The target is an immunity repressor protein from Anaeromyxobacter, or possibly one domain of it. The site comprises helical stretches and neighbouring loops, which together present acidic, basic and hydrophobic side chains. The binder is an antibody Fv, with its heavy chain (HC) and light chain (LC) each numbered sequentially.

Target sequence: MATKTKTQRDPRREELRRLGERVREHRRGRGMTQEALAEALDLSVAYVSLIERGGRNPPYTTVVAIARALGIPATRIVAED

Starting design: VH: EVQLQESGTELVKPGASVKISCKASGYTFTDYGMHWVKQRPEQGLEWIGYIFPFDDEIKYNEKFKVKATLTADQSSSTAYMQLNSLTSEDSAVYFCKRGTHFFTPFDYWGQGTTLTVSS VL: DIELTQSPSSLSASLGGKVTITCKASQDVRNYVGWYQHKPGKGPRLLIHYASNLAPGIPSRFRGSGSGRDYSFSISNLEGGDIATYYCLQRGGKYTFGGGTKLEIK

A model of the two together, with the target as the first chain:
């Protein structure tokens, strides 16, 4: 178990963490499981989980598809609050 | 541009095995799944199965669970399908197809691999 | 596994006409239905997704509709280039193709 102090300050890693948090928040707000989202995206559950935890930078086409599956504009996922 | 290049036409004898490849380019191979589809003129299109190369999650059509083995090699961006114990019923065109998002699908297929099983 | 019963298995129609193809699923597939065109020597081409949405670059003379277990697909203003076999596909759980409909135009 490693402390990620240096990586937590990495601008790209922080950006991915925030993107993942927004995906999780909106998915949960819809009452949708990670499994249901993965099915809609033709992805594995593990891959969806990784996106939500900020461990993967999904291609923009996947971000758009997530937004459509959640019934929101893509800007709700990619934009800063 | 996304491209899926399949291995060439195969002529094989009954009882043999064959391994069909699908080399992907133009996208990140581990960000999408790969499906395999069988096409025969009288039986149409049949879904064989799916592999997600990132974590090797595999799902099979139960009809093909014994017949087909799906694998993926991240280092070469290539998906494979091995067909075992070939019979004339396995003569078909086999397509690889990149996974598509249900709501905004970008649909990419390989060119097809024609397999002929004859004595 | 989910079954799709596609009807009819073949059609013959006139240029400029209209045809309708149906698919019935063995259970509710929540509009996770697509329609494909397949011509010999080419890969299948997606026409309709999510039961009724046109795929990119597909003209509006192609239409899809339906919900639950019952889905329809139509082609209006038939052209010679529409000669093909058409398939429904469900992805409400694993993939299943319908049996296909061969379209001929006279």
């Amino acid at each position: 178990m490693a402390t990620k102090t240096k990586t937590q300050r990495d601008p790209r890693r922080e950006e991915l963490r925030r993107l993942g948090e927004r995906v999780r928040e909106h998915r949960r707000g819809r009452g949708m499981t990670q499994e249901a989202l993965a099915e809609a995206l033709d992805l594995s559950v593990a891959y969806v989980s990784l996106i939500e935890r900020g461990g993967r930078n999904p291609p923009y086409t996947t971000v758009v598809a997530i937004a459509r599956a959640l019934g929101i504009p893509a800007t709700r996922i990619v934009a800063e609050d | 541009e996304v491209q899926l290049q399949e291995s060439g036409t195969e002529l094989v004898k009954p009882g043999a095995s064959v391994k069909i490849s699908c080399k992907a380019s133009g996208y990140t191979f581990t960000d999408y799944g790969m499906h395999w589809v069988k096409q025969r003129p009288e039986q149409g299109l049949e879904w064989i199965g799916y592999i997600f190369p990132f974590d090797d999650e595999i799902k099979y059509n139960e009809k093909f669970k014994v017949k087909a083995t799906l694998t993926a090699d991240q280092s070469s961006s290539t998906a494979y399908m091995q067909l075992n114990s070939l019979t004339s019923e396995d003569s078909a065109v086999y397509f690889c197809k990149r996974g598509t998002h249900f709501f905004t699908p970008f649909d990419y297929w390989g060119q097809g691999t024609t397999l002929t099983v004859s004595s | 596994d989910i079954e799709l019963t596609q009807s009819p298995s073949s059609l013959s129609a006139s240029l400029g006409g209209k045809v309708t193809i149906t698919c019935k699923a063995s259970q509710d597939v929540r509009n996770y239905v697509g329609w494909y065109q397949h011509k010999p020597g080419k890969g299948p081409r997606l026409l309709i997704h999510y039961a009724s949405n046109l795929a990119p670059g597909i003209p509006s003379r192609f239409r899809g509709s339906g919900s639950g277990r019952d889905y329809s697909f139509s082609i209006s203003n038939l052209e010679g280039g529409d000669i093909a076999t058409y398939y429904c596909l469900q992805r409400g759980g694993k993939y299943t193709f319908g049996g296909g409909t061969k379209l001929e135009i006279k």

Residues marked HC or LC belong to the binder, and all others to the target. Every structure and binding effect described here is a computational prediction, not a measurement. Each trial edits the best design so far, called the parent, and is compared with it.

For HC phenylalanine 52 to leucine, predicted binding to the target is much lower. In the parent, this CDR-H2 ring lies against Leu43, Ser44 and Tyr47. The variant cannot be placed reliably, so its contacts are unknown, but a smaller, branched side chain may be unable to cover the same surface. HC Phe52 stays.

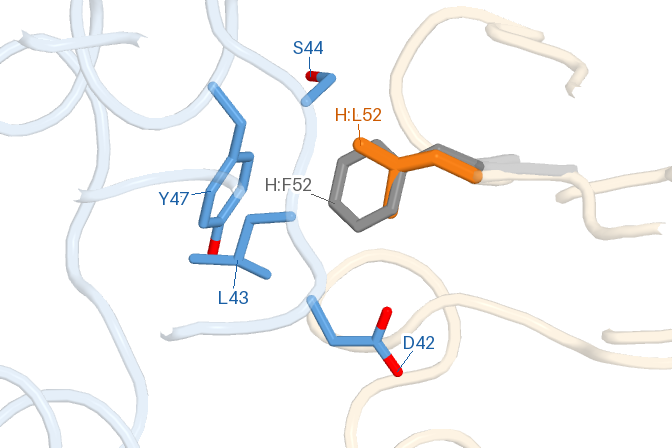
HC phenylalanine 52 to leucine, overlaid on the parent's pose near Asp42, Leu43, Ser44 and Tyr47, with the old side chain gray, the new one orange and target residues blue. Throughout, dashed lines are the polar contacts of just the one model drawn; the discussion ignores those that don't recur across predictions.

Per the model, binding after HC aspartate 31 to glycine moves sharply downward relative to the parent. This CDR-H1 aspartate forms a salt bridge with Arg56, hydrogen-bonds to Tyr47 and rests against Tyr47 and Pro59. The variant's pose is again uncertain, but glycine has no side chain to supply these interactions, which probably explains the loss. The edit is dropped.

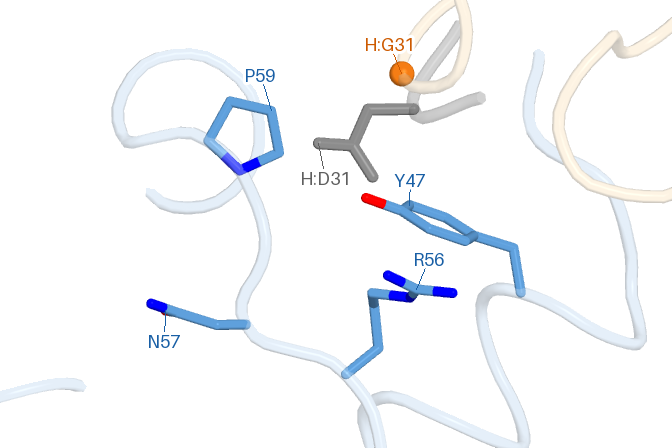
HC aspartate 31 to glycine, with Tyr47, Arg56, Asn57 and Pro59.

As far as binding the target goes, pairing HC threonine 100 to serine with HC threonine 104 to isoleucine is predicted to be beneficial. Both lie in CDR-H3. HC Ser100 keeps the backbone hydrogen bond to Asp42. Where HC Thr104 only grazes Thr61, Val64, Ala65 and Arg68, isoleucine packs against all four. A larger nonpolar group plausibly suits this helical face, although neither edit is tested alone. Both enter the parent.

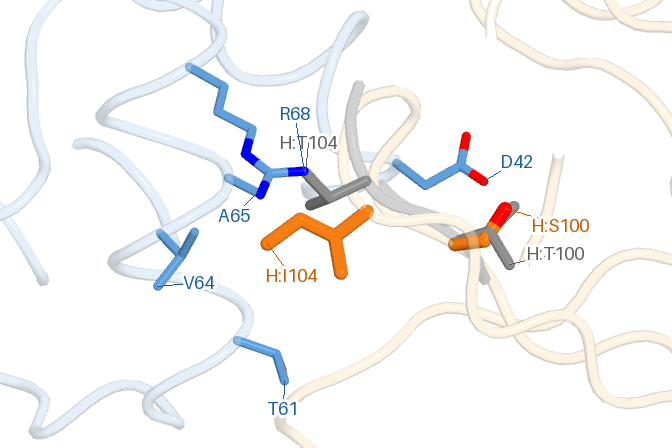
HC threonine 100 to serine and threonine 104 to isoleucine, with Asp42, Thr61, Val64, Ala65 and Arg68.

For LC glycine 93 to tyrosine, computed binding is lower. This CDR-L3 position makes only glancing contact with Glu39 before and after the edit. The ring thus finds no new partner, and the contacts do not explain the decline. The parent keeps its glycine.

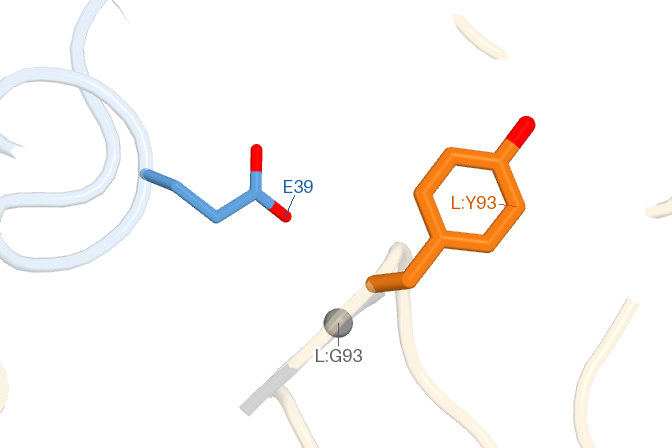
LC glycine 93 to tyrosine, with Glu39.

Modelled binding after HC tyrosine 32 to valine moves steeply downward. The CDR-H1 tyrosine packs against Pro59 and hydrogen-bonds to Thr61, whereas valine holds no stable contact with the target. HC Ile104 also loses its packing against Arg68. The position appears to need the reach of the ring and its polar tip, and the edit is discarded.

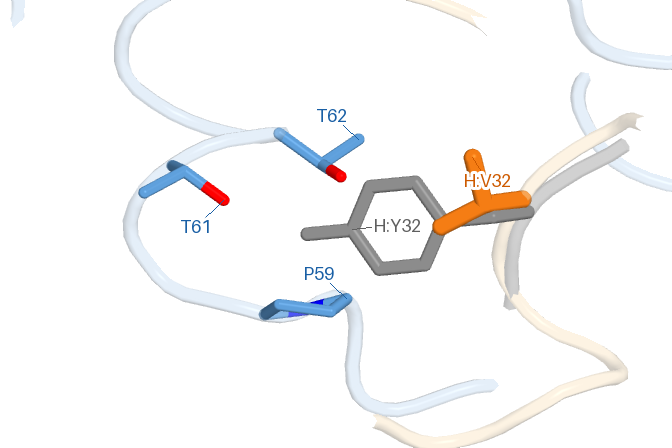
HC tyrosine 32 to valine, with Pro59, Thr61 and Thr62.

In its predicted effect on binding, HC phenylalanine 103 to tryptophan is about neutral. Both CDR-H3 rings lie against Arg68 and Ala69. Tryptophan also reaches Ala40, but the backbone hydrogen bond to Arg68 disappears, and the gain and loss may cancel. The parent is unchanged.

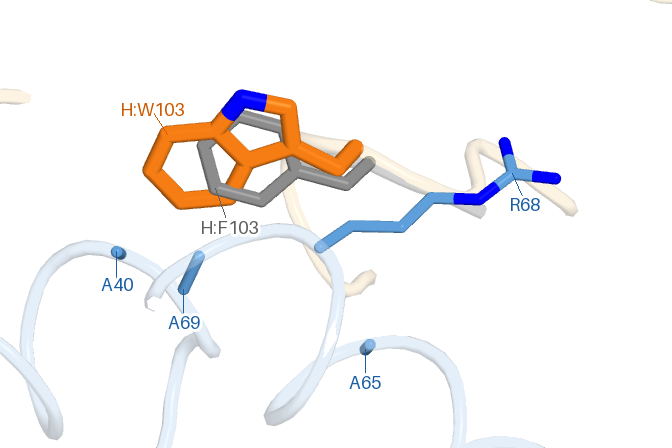
HC phenylalanine 103 to tryptophan, with Ala40, Ala65, Arg68 and Ala69.

For HC phenylalanine 102 to isoleucine, predicted binding is higher. The main chain of this CDR-H3 residue hydrogen-bonds to that of Ala40 in both designs, but only isoleucine also packs against the alanine. Elsewhere, LC Arg30 gains a salt bridge with Glu39. A compact hydrophobic group seems to fit here better than a ring, perhaps letting the light chain settle closer. This variant becomes the parent.

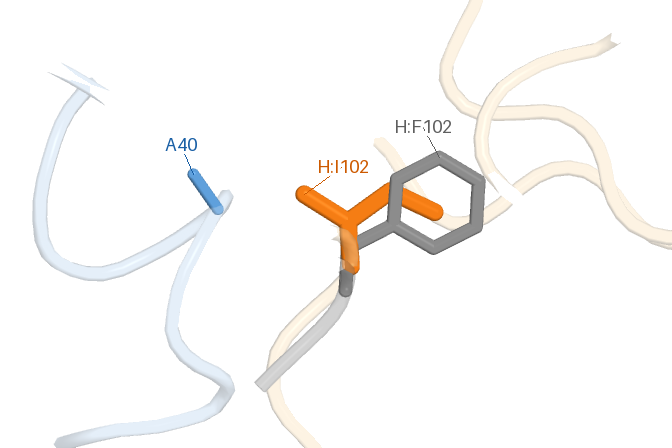
HC phenylalanine 102 to isoleucine, with Ala40.

Per the model, binding after HC phenylalanine 103 to tyrosine moves neither up nor down appreciably. Tyrosine preserves the backbone hydrogen bond to Arg68 and the packing against Arg68 and Ala69. Its hydroxyl finds no partner on the target, suggesting that the ring is what matters. Phenylalanine is retained.

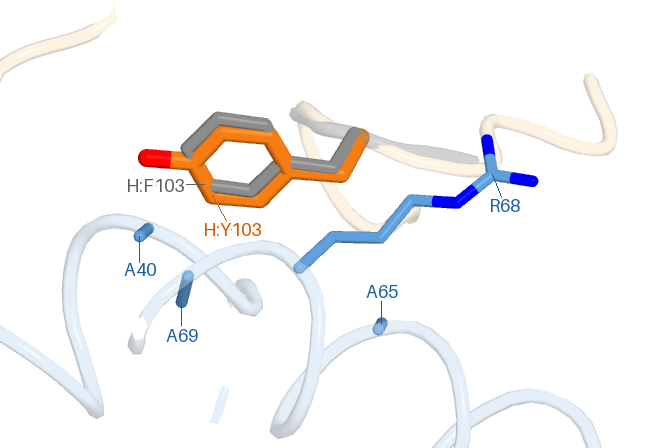
HC phenylalanine 103 to tyrosine, with Ala40, Ala65, Arg68 and Ala69.

As far as computed binding goes, HC phenylalanine 54 to leucine is beneficial. In CDR-H2, the ring touches Tyr47, Leu50 and Arg56, while leucine keeps Tyr47 and Arg56 alone. The adjacent HC Asp55 gains packing against Ala46, and LC Arg91 loses a salt bridge with Asp42. The smaller residue may let the loop seat more comfortably, though these mixed changes do not establish a cause. The edit is carried forward.

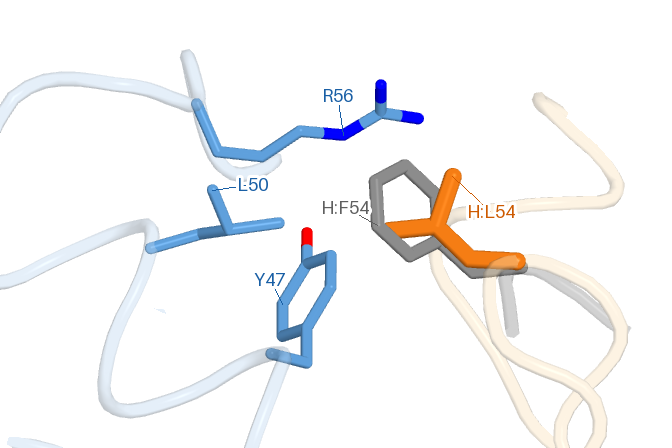
HC phenylalanine 54 to leucine, with Tyr47, Leu50 and Arg56.

For HC histidine 101 to tryptophan, predicted binding is far lower. The CDR-H3 histidine hydrogen-bonds to Thr62 and the backbone of Leu41 while packing against Leu41, Thr62 and Ala65. Tryptophan touches Leu41, Ala65 and Arg68 but makes neither bond. Although LC Arg91 regains its salt bridge with Asp42, HC Ile104 loses Ala65 and HC Phe106 loses Thr61. The larger ring probably disturbs a close polar fit, and histidine stays.

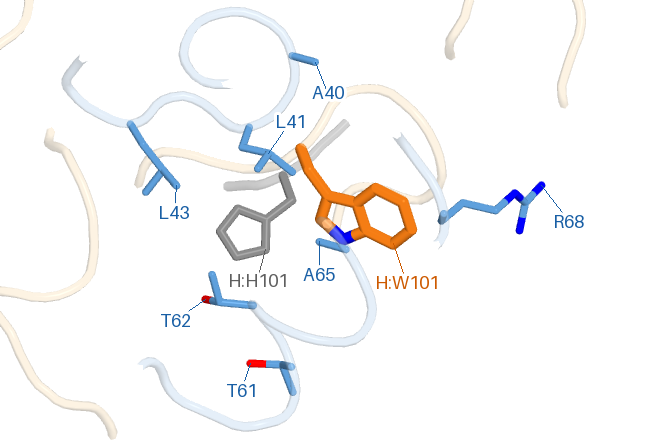
HC histidine 101 to tryptophan, with Ala40, Leu41, Leu43, Thr61, Thr62, Ala65 and Arg68.

With HC proline 53 to threonine and HC phenylalanine 103 to tyrosine together, modelled binding stays roughly level. Neither residue at HC 53, in CDR-H2, engages the target consistently, and HC Tyr103 keeps the phenylalanine's contacts. LC Arg91 gains the salt bridge with Asp42 and LC Gly93 a backbone hydrogen bond to Glu39, while HC Asp55 loses Ala46. These shifts bring no evident net benefit, and neither edit is kept.

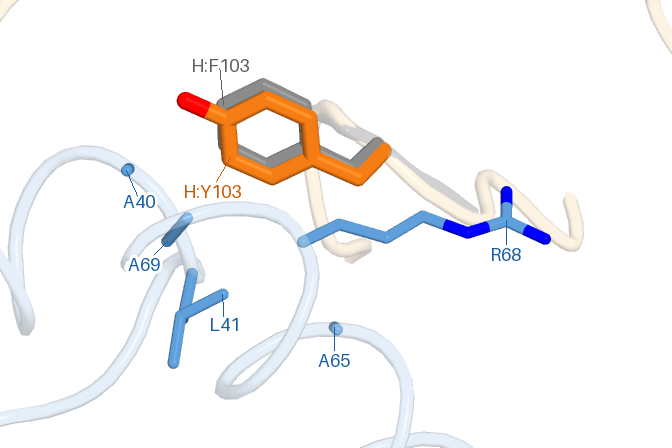
HC phenylalanine 103 to tyrosine, with Ala40, Leu41, Ala65, Arg68 and Ala69.

For binding the target, HC isoleucine 102 to arginine is predicted to be detrimental. Isoleucine packs against Ala40 and shares a main-chain hydrogen bond with it. Arginine touches both Glu39 and Ala40 and hydrogen-bonds to their backbones, but forms no salt bridge with the glutamate, and LC Tyr32 loses its packing against Ala40. As with phenylalanine, a larger side chain seems to fit less well, despite its added contacts here. Isoleucine remains.

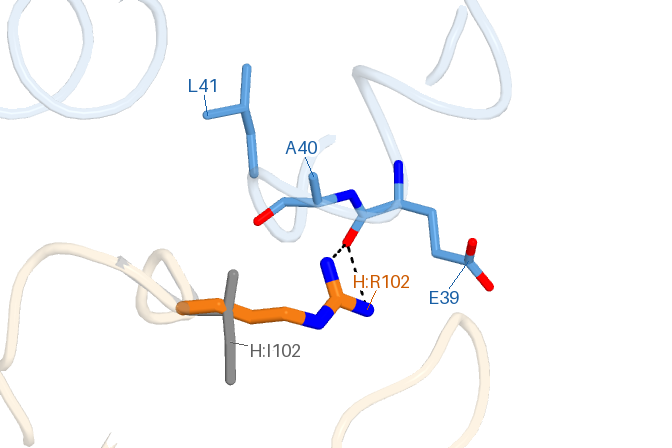
HC isoleucine 102 to arginine, with Glu39, Ala40 and Leu41.

For HC phenylalanine 103 to tyrosine, now alone on the parent carrying HC Leu54, computed binding is steady. The packing against Arg68 and Ala69 and the backbone hydrogen bond to Arg68 persist. The hydroxyl again seems to add nothing, and the parent stands.

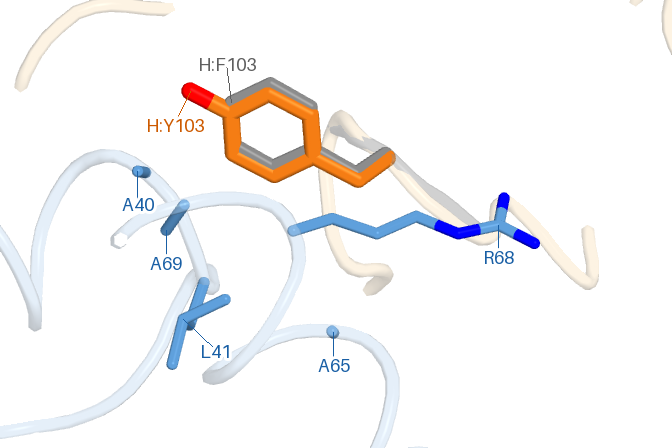
HC phenylalanine 103 to tyrosine, with Ala40, Leu41, Ala65, Arg68 and Ala69.

Per the model, binding after HC phenylalanine 106 to leucine moves little in either direction. Both side chains pack against Thr61 from CDR-H3, although HC Asp55 loses its contact with Ala46 in the variant. This position apparently does not require an aromatic ring. The edit is not adopted.

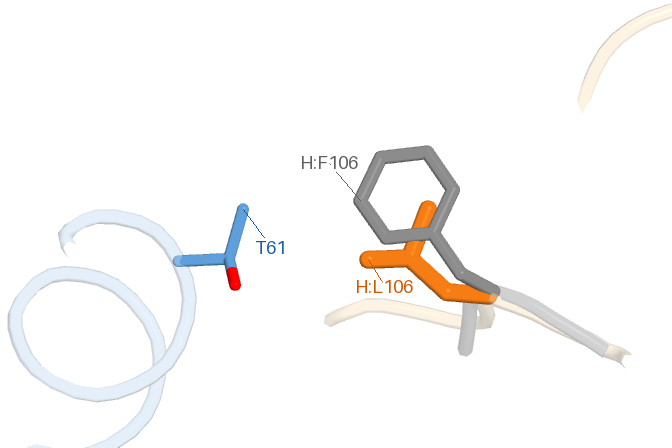
HC phenylalanine 106 to leucine, with Thr61.

As far as predicted binding goes, HC phenylalanine 103 to tyrosine combined with LC valine 29 to isoleucine is essentially neutral. The tyrosine reproduces the parent's contacts with Arg68 and Ala69. At LC 29, in CDR-L1, neither side chain has a lasting contact with the target, so the extra carbon presumably has little to act on. Both edits are set aside.

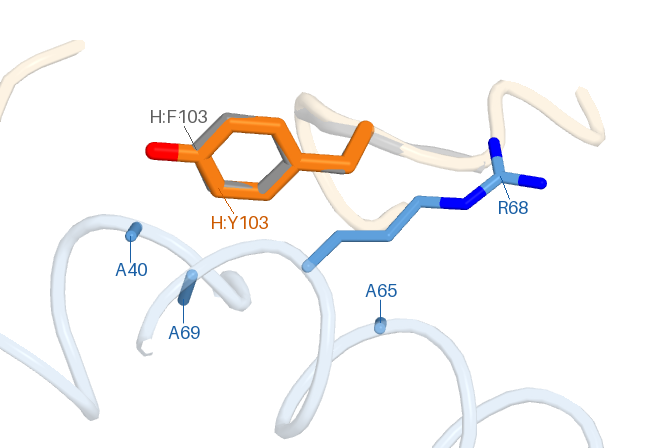
HC phenylalanine 103 to tyrosine, with Ala40, Ala65, Arg68 and Ala69.

For LC glycine 93 to lysine, modelled binding is about the same. Glycine only brushes Glu39, whereas lysine packs against it and forms a salt bridge with Glu35. Lysine seems better tolerated than tyrosine here, but the cost of desolvating and ordering a flexible charged side chain may offset the new ion pair. Glycine is kept.

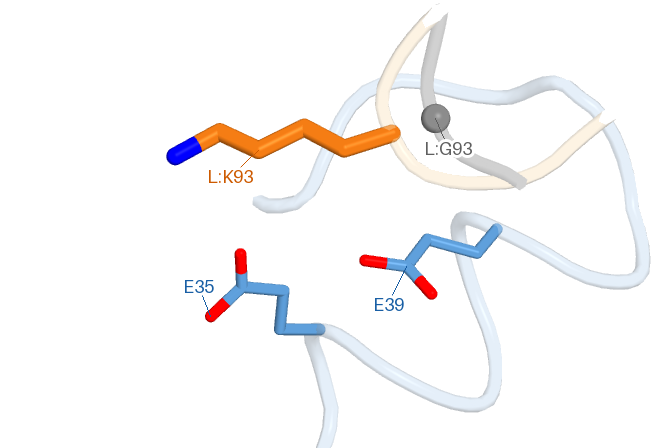
LC glycine 93 to lysine, with Glu35 and Glu39.

Per the model, binding after HC glycine 99 to tyrosine moves far downward. Either residue makes only marginal contact with Asp42 from the base of CDR-H3, but three hydrogen bonds vanish nearby: HC Tyr50 to the Asp42 backbone, the HC Ser100 backbone to Asp42, and the main-chain bond between HC Ile102 and Ala40. The ring probably crowds or reshapes the loop, and the edit is rejected.

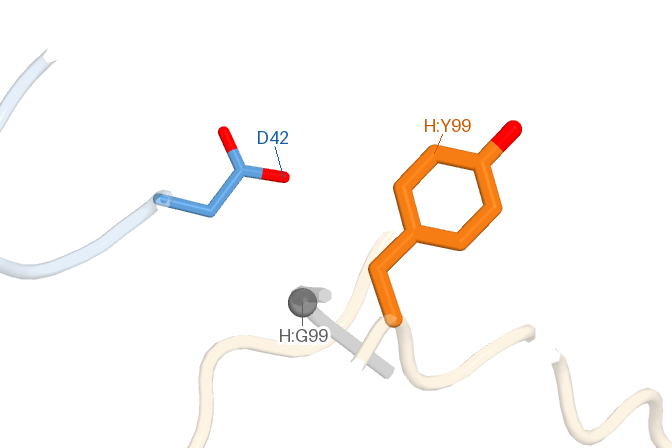
HC glycine 99 to tyrosine, with Asp42.

The best design overall carries HC Leu54, Ser100, Ile102 and Ile104, with the light chain unchanged. Its predicted binding is far better than that of the starting design, and its interface is modelled with confidence.

Final design: VH: EVQLQESGTELVKPGASVKISCKASGYTFTDYGMHWVKQRPEQGLEWIGYIFPLDDEIKYNEKFKVKATLTADQSSSTAYMQLNSLTSEDSAVYFCKRGSHIFIPFDYWGQGTTLTVSS VL: DIELTQSPSSLSASLGGKVTITCKASQDVRNYVGWYQHKPGKGPRLLIHYASNLAPGIPSRFRGSGSGRDYSFSISNLEGGDIATYYCLQRGGKYTFGGGTKLEIK

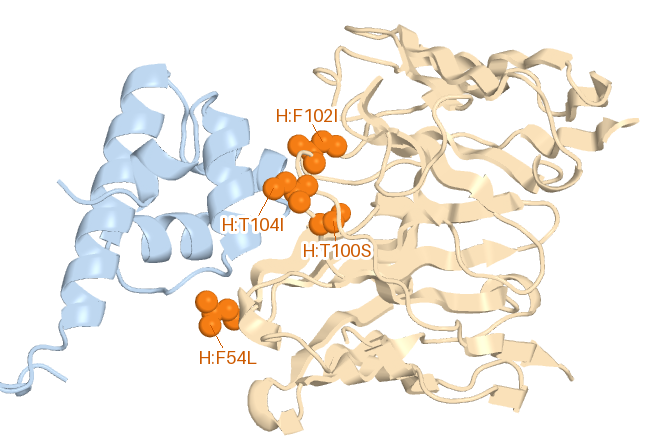
The final complex, with the target pale blue, the binder pale orange and the side chains that differ from the start as orange spheres.

Against this target, the predictions favor a binder that combines well-placed polar groups with closely fitted hydrophobic ones. They favor an acidic residue at HC 31 for Arg56 and Tyr47, tyrosine at HC 32 for Pro59 and Thr61, and an aromatic ring at HC 52 over Leu43, Ser44 and Tyr47. Histidine at HC 101 satisfies Thr62 and the Leu41 backbone. Asp42 is held by hydrogen bonds from HC His35, HC Tyr50, the HC Ser100 backbone and LC Tyr95, an arrangement that appears to need the room or flexibility of HC Gly99.

Around these anchors, the predictions favor medium-sized aliphatic side chains: leucine at HC 54 against Tyr47 and Arg56, isoleucine at HC 102 against Ala40 and, tested only alongside HC Ser100, isoleucine at HC 104 against Val64, Ala65 and Arg68. HC 103 accepts phenylalanine, tyrosine or tryptophan, and HC 106 accepts phenylalanine or leucine. They disfavor shrinking HC 31, 32 or 52, introducing bulky rings at HC 99, HC 101 or LC 93, and placing arginine at HC 102. An added peripheral salt bridge does not by itself improve predicted binding.